# Substitutions in an antibody Fv against a DUF1651 protein

The target was a DUF1651 domain-containing protein from an unclassified Synechococcus.

Target sequence, possibly a single domain: MGEAWLQQSNGPWVERFHRNPALETDSGARVMAVDRGRMVDRDEPPLLKSRSQLTLNQAREHWKARVKAGWKRVEPQW

Starting Fv, numbered sequentially along each chain: VH: EVQLQQSGTVLARPGTSVKMSCKASGYTFTDSFMHWVKQRPGQGLEWIGSIDLDIGKTNYKQKFKGKAKLTAVTSASTAYMEVNSLTNEDSAVYYCTREVFFEGLDYWGQGTLVTVSA VL: DIQMTQTTSSLSASLGDRVTIGCRASQDINEVLNWYQQKPDGAVRLLIYYASRLASGVPSRFSGSGSGTHFSLTISNLEQEDIGTYFCHQDYGFVNTFGSGTKLEIK

Computed backbone of the complex, before any changes:
Amino acid sequence: MGEAWLQQSNGPWVERFHRNPALETDSGARVMAVDRGRMVDRDEPPLLKSRSQLTLNQAREHWKARVKAGWKRVEPQW
Amino acid sequence: EVQLQQSGTVLARPGTSVKMSCKASGYTFTDSFMHWVKQRPGQGLEWIGSIDLDIGKTNYKQKFKGKAKLTAVTSASTAYMEVNSLTNEDSAVYYCTREVFFEGLDYWGQGTLVTVSA
Amino acid sequence: DIQMTQTTSSLSASLGDRVTIGCRASQDINEVLNWYQQKPDGAVRLLIYYASRLASGVPSRFSGSGSGTHFSLTISNLEQEDIGTYFCHQDYGFVNTFGSGTKLEIK
């Protein structure tokens, strides 16, 4: 398990879902990161706009919400 | 190597409860969800519910709410399912299976056979 | 709940054949469709996830396709070890559901 990526249907947004052990604490609660990037130039990688730190459950729910909104799984973008 | 080892066959009487186990090895237990699936003789697979192995949050198919109870002991890397008020309809093989975020149910236990008879 | 329909309950084919098993969802499930094989002894393994992605260790003669409501699993060059029952499964909705299964036999 490394990472997985979603692309907004008919829009410029890409999100990378991955484990981020640097934010793991004694509780371990926020072990996931979601990196949000925006496609700006088709010849360049997406511009990273934000990173959110989530619990595993929050990341899973976020993924499911994107999929329900029509986002598609894609290959790594950066 | 990922493995899910389930507890042995149960012979039970109607009206009683059964609690079965699923011991995981070969990966970080809390990095996953555990799903439970029922299969009656000669029938297909029926999803019961899932549990977030980090925080214990559960999700059940409606017909199993109040009938099945999913728990886990993270220090023992073991998930449990208890089925109460047993009837003949509960006679089935029960599988545990792992969800590691985004990749389906990638590893399955060998199944626990439960037989309910008077 | 999202119903998953496999209209073919059993299928008989010869070694070396190419077989296709279908699955329909009662609503659009994007690509969130997985395929499992259950061997005659009851062992279950993941074959395909996210409609078309091959699971680790699964032979490349297995492939999946589809999106939305119509999905299929194709087995090329059928081998004796492919005997079993094949289930589709959706994890798009709040509640998971499986298709009723398609039993594959070698004649």

Every structure described here, and every gain, loss or lack of change, was a computed estimate rather than a measurement.

## Heavy-chain D to H at position 52; light-chain N to D at position 30

The modelled interface deteriorated sharply, and the starting design remained the baseline. Heavy-chain D52 in CDR-H2 had only grazed target N57, whereas light-chain N30 in CDR-L1 had hydrogen-bonded to the backbone of target V67 and W71. Aspartate cannot donate such bonds, a plausible cost, but the variant could not be placed reliably.

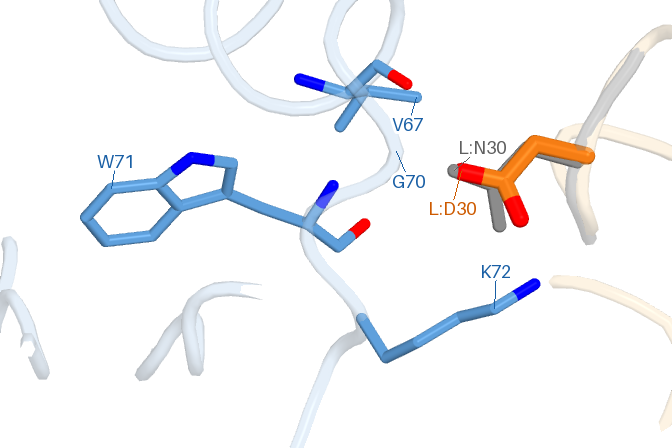
Light-chain N to D at position 30, overlaid on the earlier pose near target V67, W71 and K72, with the old side chain gray, the new orange and the target blue. Only one of the repeated predictions is pictured each time, with dashes for its possible hydrogen bonds; only those that persist from model to model count as bonds in the text.

## Heavy-chain F to Y at position 101; light-chain Y to K at position 49

The modelled interface was essentially unchanged, so the baseline stood. In CDR-H3, F101 had packed against target M32, A59 and R60; tyrosine kept M32 but otherwise lay against G2 and R19. The light-chain framework lysine lost only a marginal contact with target R73.

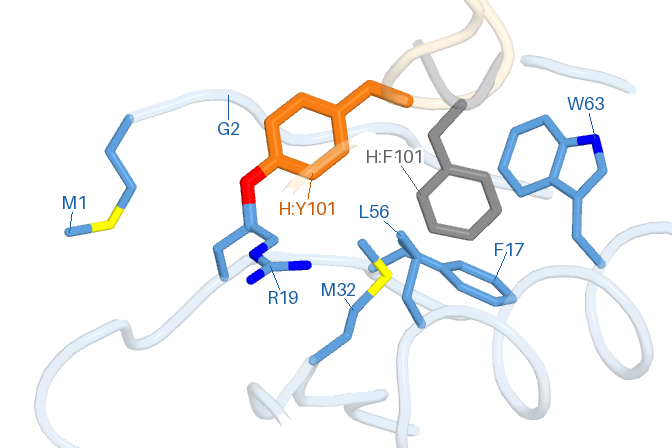
Heavy-chain F to Y at position 101, with target G2, R19 and M32.

## Heavy-chain D to Y at position 52 and F to G at 102; light-chain Y to R at position 92

This combination caused a large deterioration and left no credible binding pose. Heavy-chain F102 in CDR-H3 had packed against target A4 and W63, and light-chain Y92 in CDR-L3 against target V67 and K68. Removing both rings probably cost substantial packing, although the bulky newcomer at heavy-chain position 52 may also have interfered.

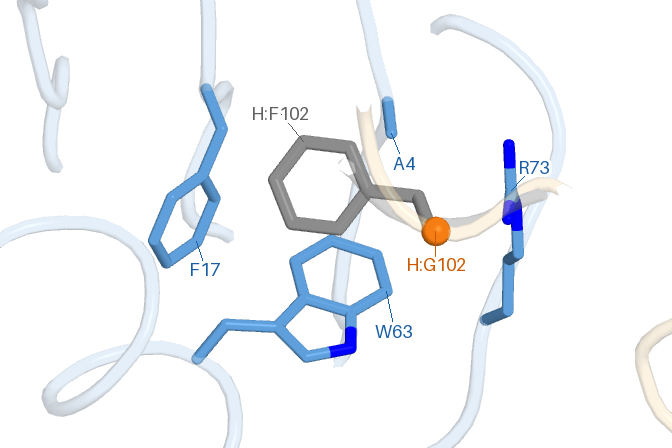
Heavy-chain F to G at position 102, overlaid on the earlier pose near target A4, W63 and R73.

## Heavy-chain T to F at position 30 and F to W at 33

The modelled interface improved, and this variant became the baseline. In CDR-H1, T30 had scarcely reached target L56, while phenylalanine packed against target R30. Tryptophan kept the contacts of F33 with target L56 and R60. Larger rings can cover more of leucine and arginine side chains, which may explain the pair's gain.

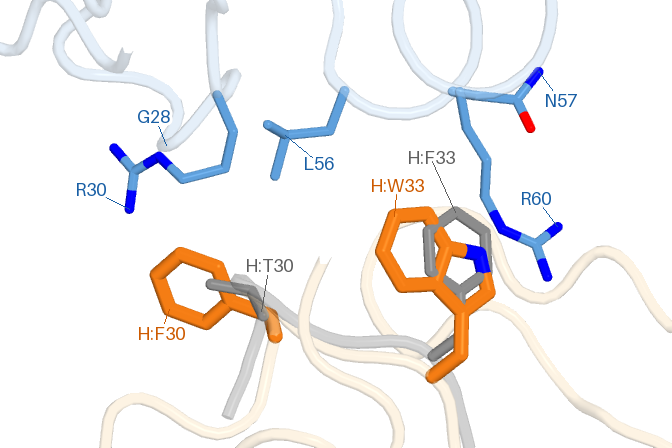
Heavy-chain T to F at position 30 and F to W at 33, with target R30, L56 and R60.

## Light-chain Y to F at position 50, R to G at 53 and Y to F at 92

A severe deterioration followed, with no dependable model of the complex. In CDR-L2, Y50 had packed against target W63 and R73, and R53 had formed a salt bridge with target E75 despite lying near the like-charged R73. The variant removed that bridge and two tyrosine hydroxyls together, so their costs could not be separated.

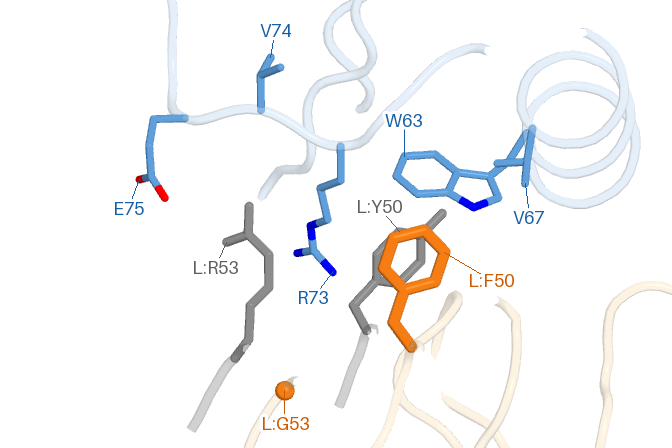
Light-chain Y to F at position 50 and R to G at 53, with target W63, R73 and E75.

## Heavy-chain I to Q at position 55; light-chain L to V at position 33 and V to T at 95

These substitutions improved the modelled interface and were carried forward. In CDR-H2, I55 had rested on target N57; glutamine lay against target A29 and T55, a partly polar patch that may suit an amide. Heavy-chain F30 left target R30 for L23 and V31, and heavy-chain K57 lost a salt bridge with target E61. Neither light-chain position made steady contact, so any contribution from them was presumably indirect.

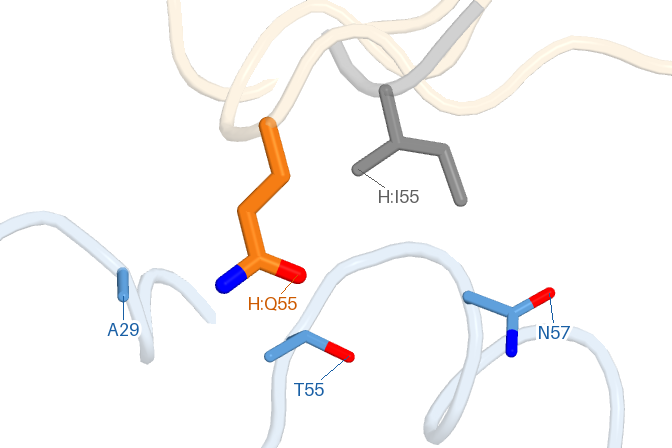
Heavy-chain I to Q at position 55, with target A29, T55 and N57.

## Heavy-chain S to R at position 32, S to M at 50 and E to H at 99

The modelled interface deteriorated greatly, and the binding position became uncertain. None of the original residues had much target contact in the baseline. However, heavy-chain E99 in CDR-H3 lay near target R60, its salt-bridge partner in the starting design. Removing an acid and adding arginine probably suited this basic surface poorly, and replacing two small serines may have crowded it.

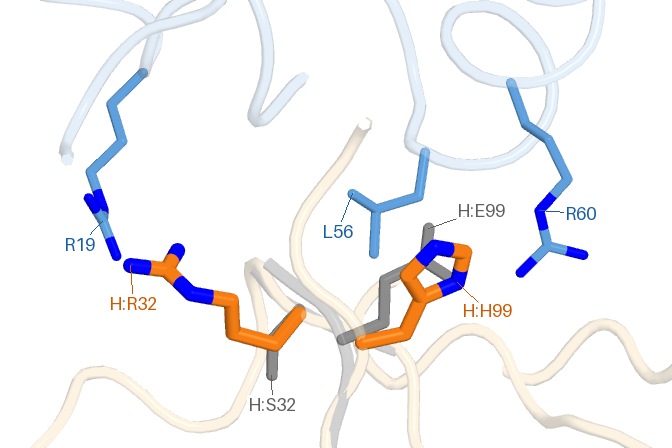
Heavy-chain S to R at position 32 and E to H at 99, overlaid on the earlier pose near target R19, L56 and R60.

## Light-chain N to I at position 30 and G to L at 93

This pair also produced a marked deterioration. Isoleucine merely brushed the target, losing the hydrogen bonds of light-chain N30 to target K72 and the backbone of V67 and W71. In CDR-L3, leucine kept the backbone bond to target K64 and added packing on K68. The lost asparagine bonds were therefore the likelier cause.

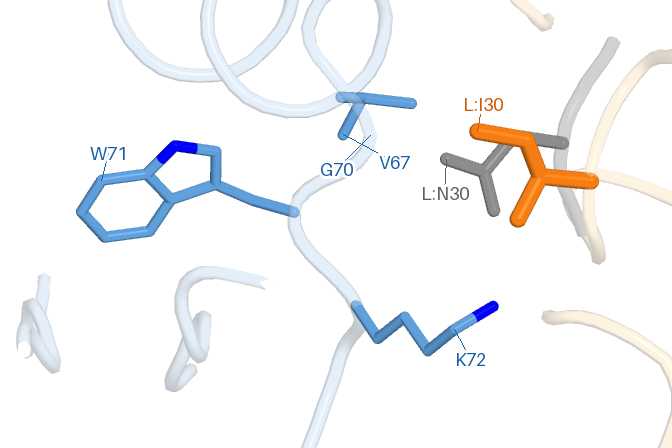
Light-chain N to I at position 30, with target V67, G70, W71 and K72.

## Heavy-chain S to Y at position 32; light-chain N to H at position 96

The modelled interface deteriorated, and the binder shifted. In CDR-H1, tyrosine exchanged serine's faint contact with target L56 for an equally faint one with M1. Heavy-chain F30 and D31 left target V31 for R30. Light-chain position 96 in CDR-L3 made no steady contact with either side chain.

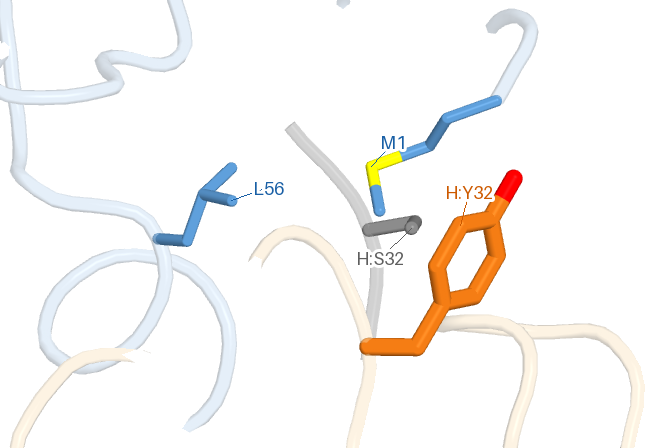
Heavy-chain S to Y at position 32, with target M1 and L56.

## Light-chain N to D at position 30 and Y to K at 49

Here the modelled interface deteriorated steeply. Aspartate gained a salt bridge with target K72 but lost the bonds to the backbone of V67 and W71, suggesting that charge pairing could not replace a hydrogen-bond donor. Lysine also gave up the packing on target R73 that light-chain Y49 made in this baseline, so both substitutions may have contributed.

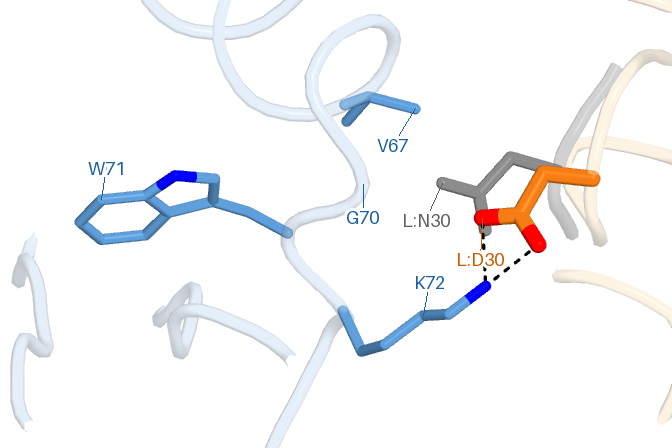
Light-chain N to D at position 30, with target V67, W71 and K72.

## Heavy-chain S to Y at position 32 and L to P at 53

The modelled interface held about level, and the baseline was retained. The binder shifted again and its CDR-H1 left target V31, but this time tyrosine packed against target M1 and hydrogen-bonded to its backbone, perhaps compensating. Proline in CDR-H2 lost only a slight contact with target L56.

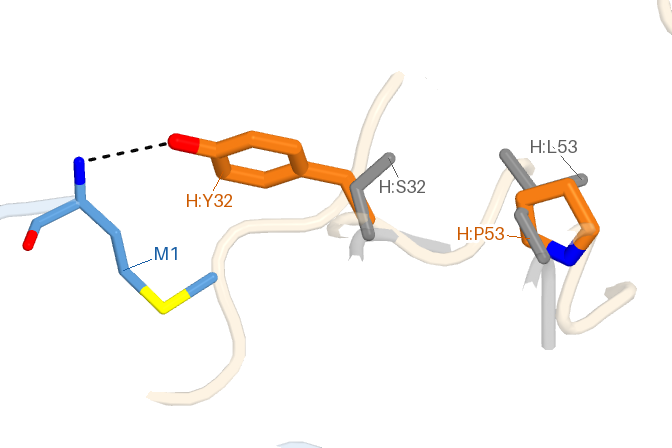
Heavy-chain S to Y at position 32 and L to P at 53 near target M1, with the old binder overlaid on the new pose.

## Heavy-chain S to E at position 50; light-chain Y to L at position 50

The outcome was a large deterioration, without a trustworthy pose. Light-chain Y50 had packed against target W63 and R73 and hydrogen-bonded to W63; leucine offered neither a flat ring nor a hydroxyl. Heavy-chain S50 had no steady target contact, but glutamate could have disturbed the surrounding CDR-H2.

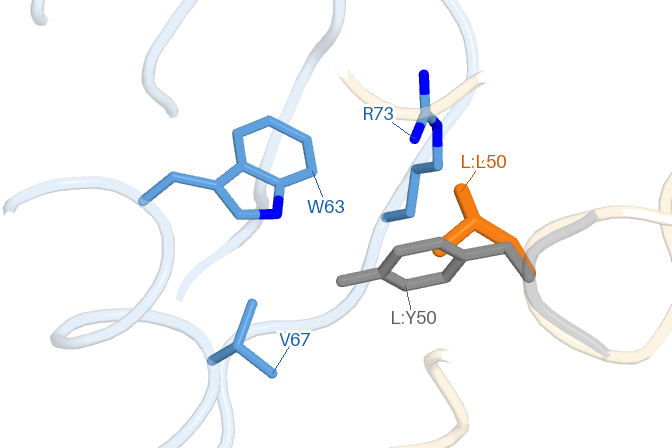
Light-chain Y to L at position 50, overlaid on the earlier pose near target W63, V67 and R73.

## Heavy-chain D to F at position 31; light-chain G to S at position 93

With these substitutions the modelled interface deteriorated. In CDR-H1, phenylalanine packed against target R19 and M32 but gave up the aspartate's salt bridge with R19 and its contact with V31. Light-chain S93 lost the backbone bond to target K64. The new packing apparently did not repay these losses.

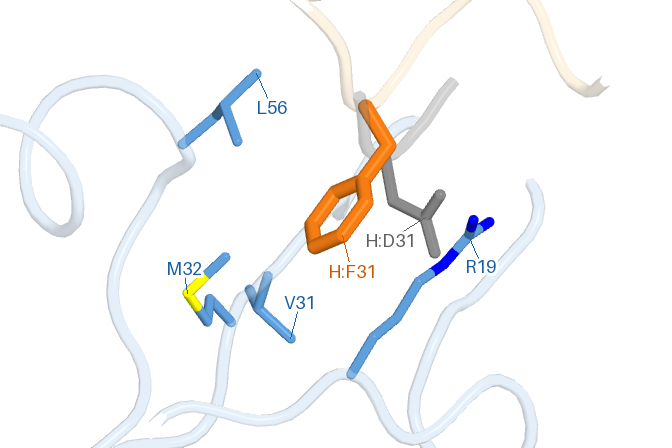
Heavy-chain D to F at position 31, with target R19, V31 and M32.

## Heavy-chain W to F at position 33 and Q to I at 55

Restoring these starting residues made the modelled interface deteriorate. Phenylalanine still touched target L56 and R60, but isoleucine lost the glutamine's contacts with target A29 and T55, and heavy-chain F30 and D31 slipped off target V31. This supported keeping tryptophan and glutamine, without showing which mattered more.

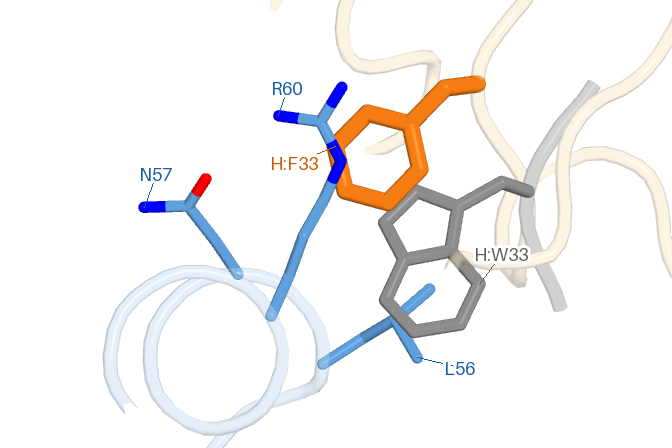
Heavy-chain W to F at position 33, with target L56, N57 and R60.

## Heavy-chain D to R at position 31; light-chain Y to S at position 49

The modelled interface deteriorated substantially. Arginine still packed against target R19 and V31, but the salt bridge with R19 became a close approach of two positive charges. Repulsion was a likely cause, alongside the loss of the light-chain tyrosine's packing on target R73.

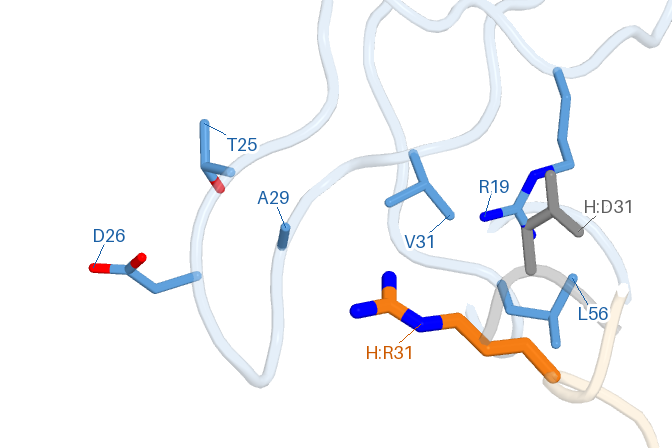
Heavy-chain D to R at position 31, with target R19 and V31.

## Heavy-chain S to G at position 32; light-chain D to L at position 91

A major deterioration resulted. In CDR-L3, leucine preserved the backbone hydrogen bond to target K64 but lost the aspartate's salt bridge, probably leaving the lysine's charge poorly compensated. Heavy-chain glycine grazed target L56 much as serine had, although neighboring F30 and D31 lost contact with target V31.

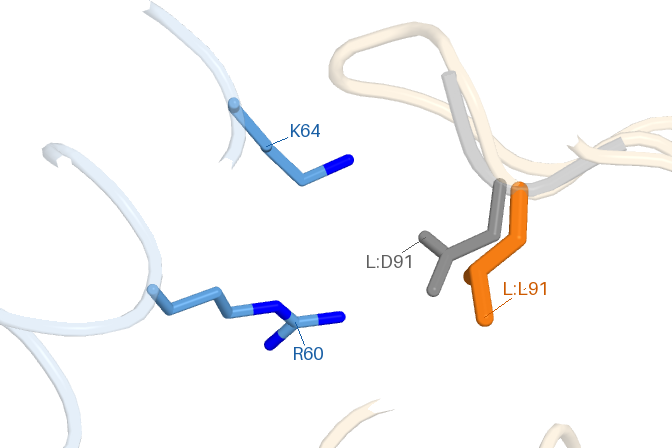
Light-chain D to L at position 91, with target R60 and K64.

## Heavy-chain E to D at position 103; light-chain G to V at position 93

The modelled interface improved, and both substitutions were kept. The shorter acid in CDR-H3 retained the salt bridge with target R73 while losing contact with M1. Light-chain V93 lost the backbone bond to target K64, but neighboring F94 gained packing on target R60 and E61. Those same contacts had appeared in the poorer variant carrying light-chain S93, so they did not by themselves explain the gain.

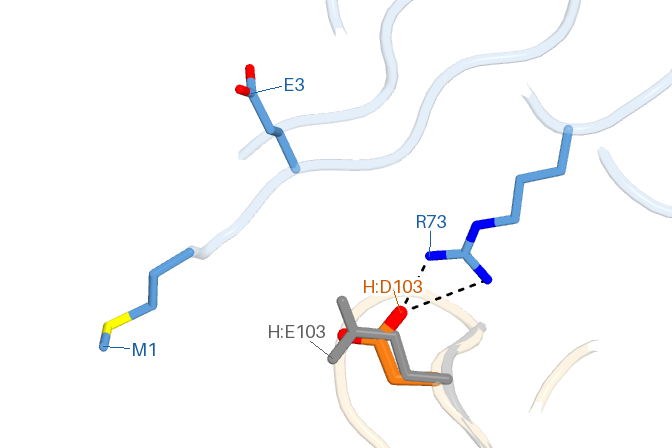
Heavy-chain E to D at position 103, with target M1, E3 and R73.

## The resulting design and the target's preferences

This last variant was the best overall, with a confidently modelled interface greatly improved over the start. It carried heavy-chain F30, W33, Q55 and D103 and light-chain V33, V93 and T95.

Final sequence: VH: EVQLQQSGTVLARPGTSVKMSCKASGYTFFDSWMHWVKQRPGQGLEWIGSIDLDQGKTNYKQKFKGKAKLTAVTSASTAYMEVNSLTNEDSAVYYCTREVFFDGLDYWGQGTLVTVSA VL: DIQMTQTTSSLSASLGDRVTIGCRASQDINEVVNWYQQKPDGAVRLLIYYASRLASGVPSRFSGSGSGTHFSLTISNLEQEDIGTYFCHQDYVFTNTFGSGTKLEIK

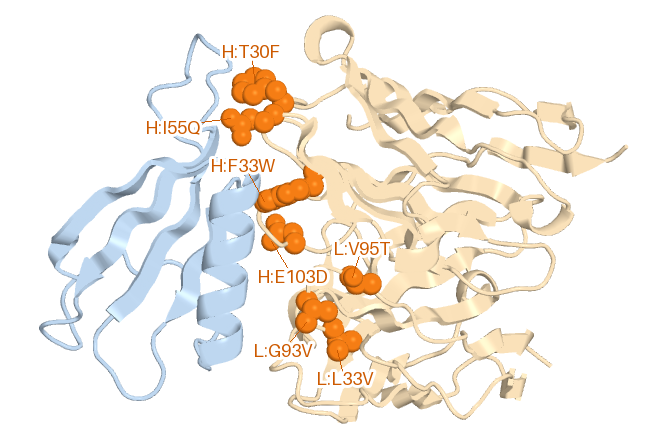
The whole final complex, with the target pale blue, the binder pale orange and side chains that differ from the start as orange spheres.

The predictions favored acids facing the target's basic residues: heavy-chain D31 against R19, heavy-chain E99 against R60, heavy-chain D103 against R73, and light-chain D91 against R60 and K64. Light-chain position 30 was an exception, favoring asparagine, which could donate hydrogen bonds to the backbone of target V67 and W71.

Aromatic side chains supplied much of the packing. Heavy-chain F30 covered target V31, W33 covered L56 and R60, and F101 and F102 spanned the surface around target M32 and W63. Light-chain Y49 and Y50 met target R73, with Y50 also on W63, while Y92 lay against target V67 and K68. At the edges, the preferred design placed heavy-chain Q55 beside target T55 and light-chain R53 opposite target E75.

Because substitutions always came in groups, the individual preferences remained inferences. Taken together, the predictions argued against removing the salt-bridging acids, placing a positive charge beside target R19, replacing light-chain N30 with a residue unable to donate hydrogen bonds, or stripping the rings that lay against target W63.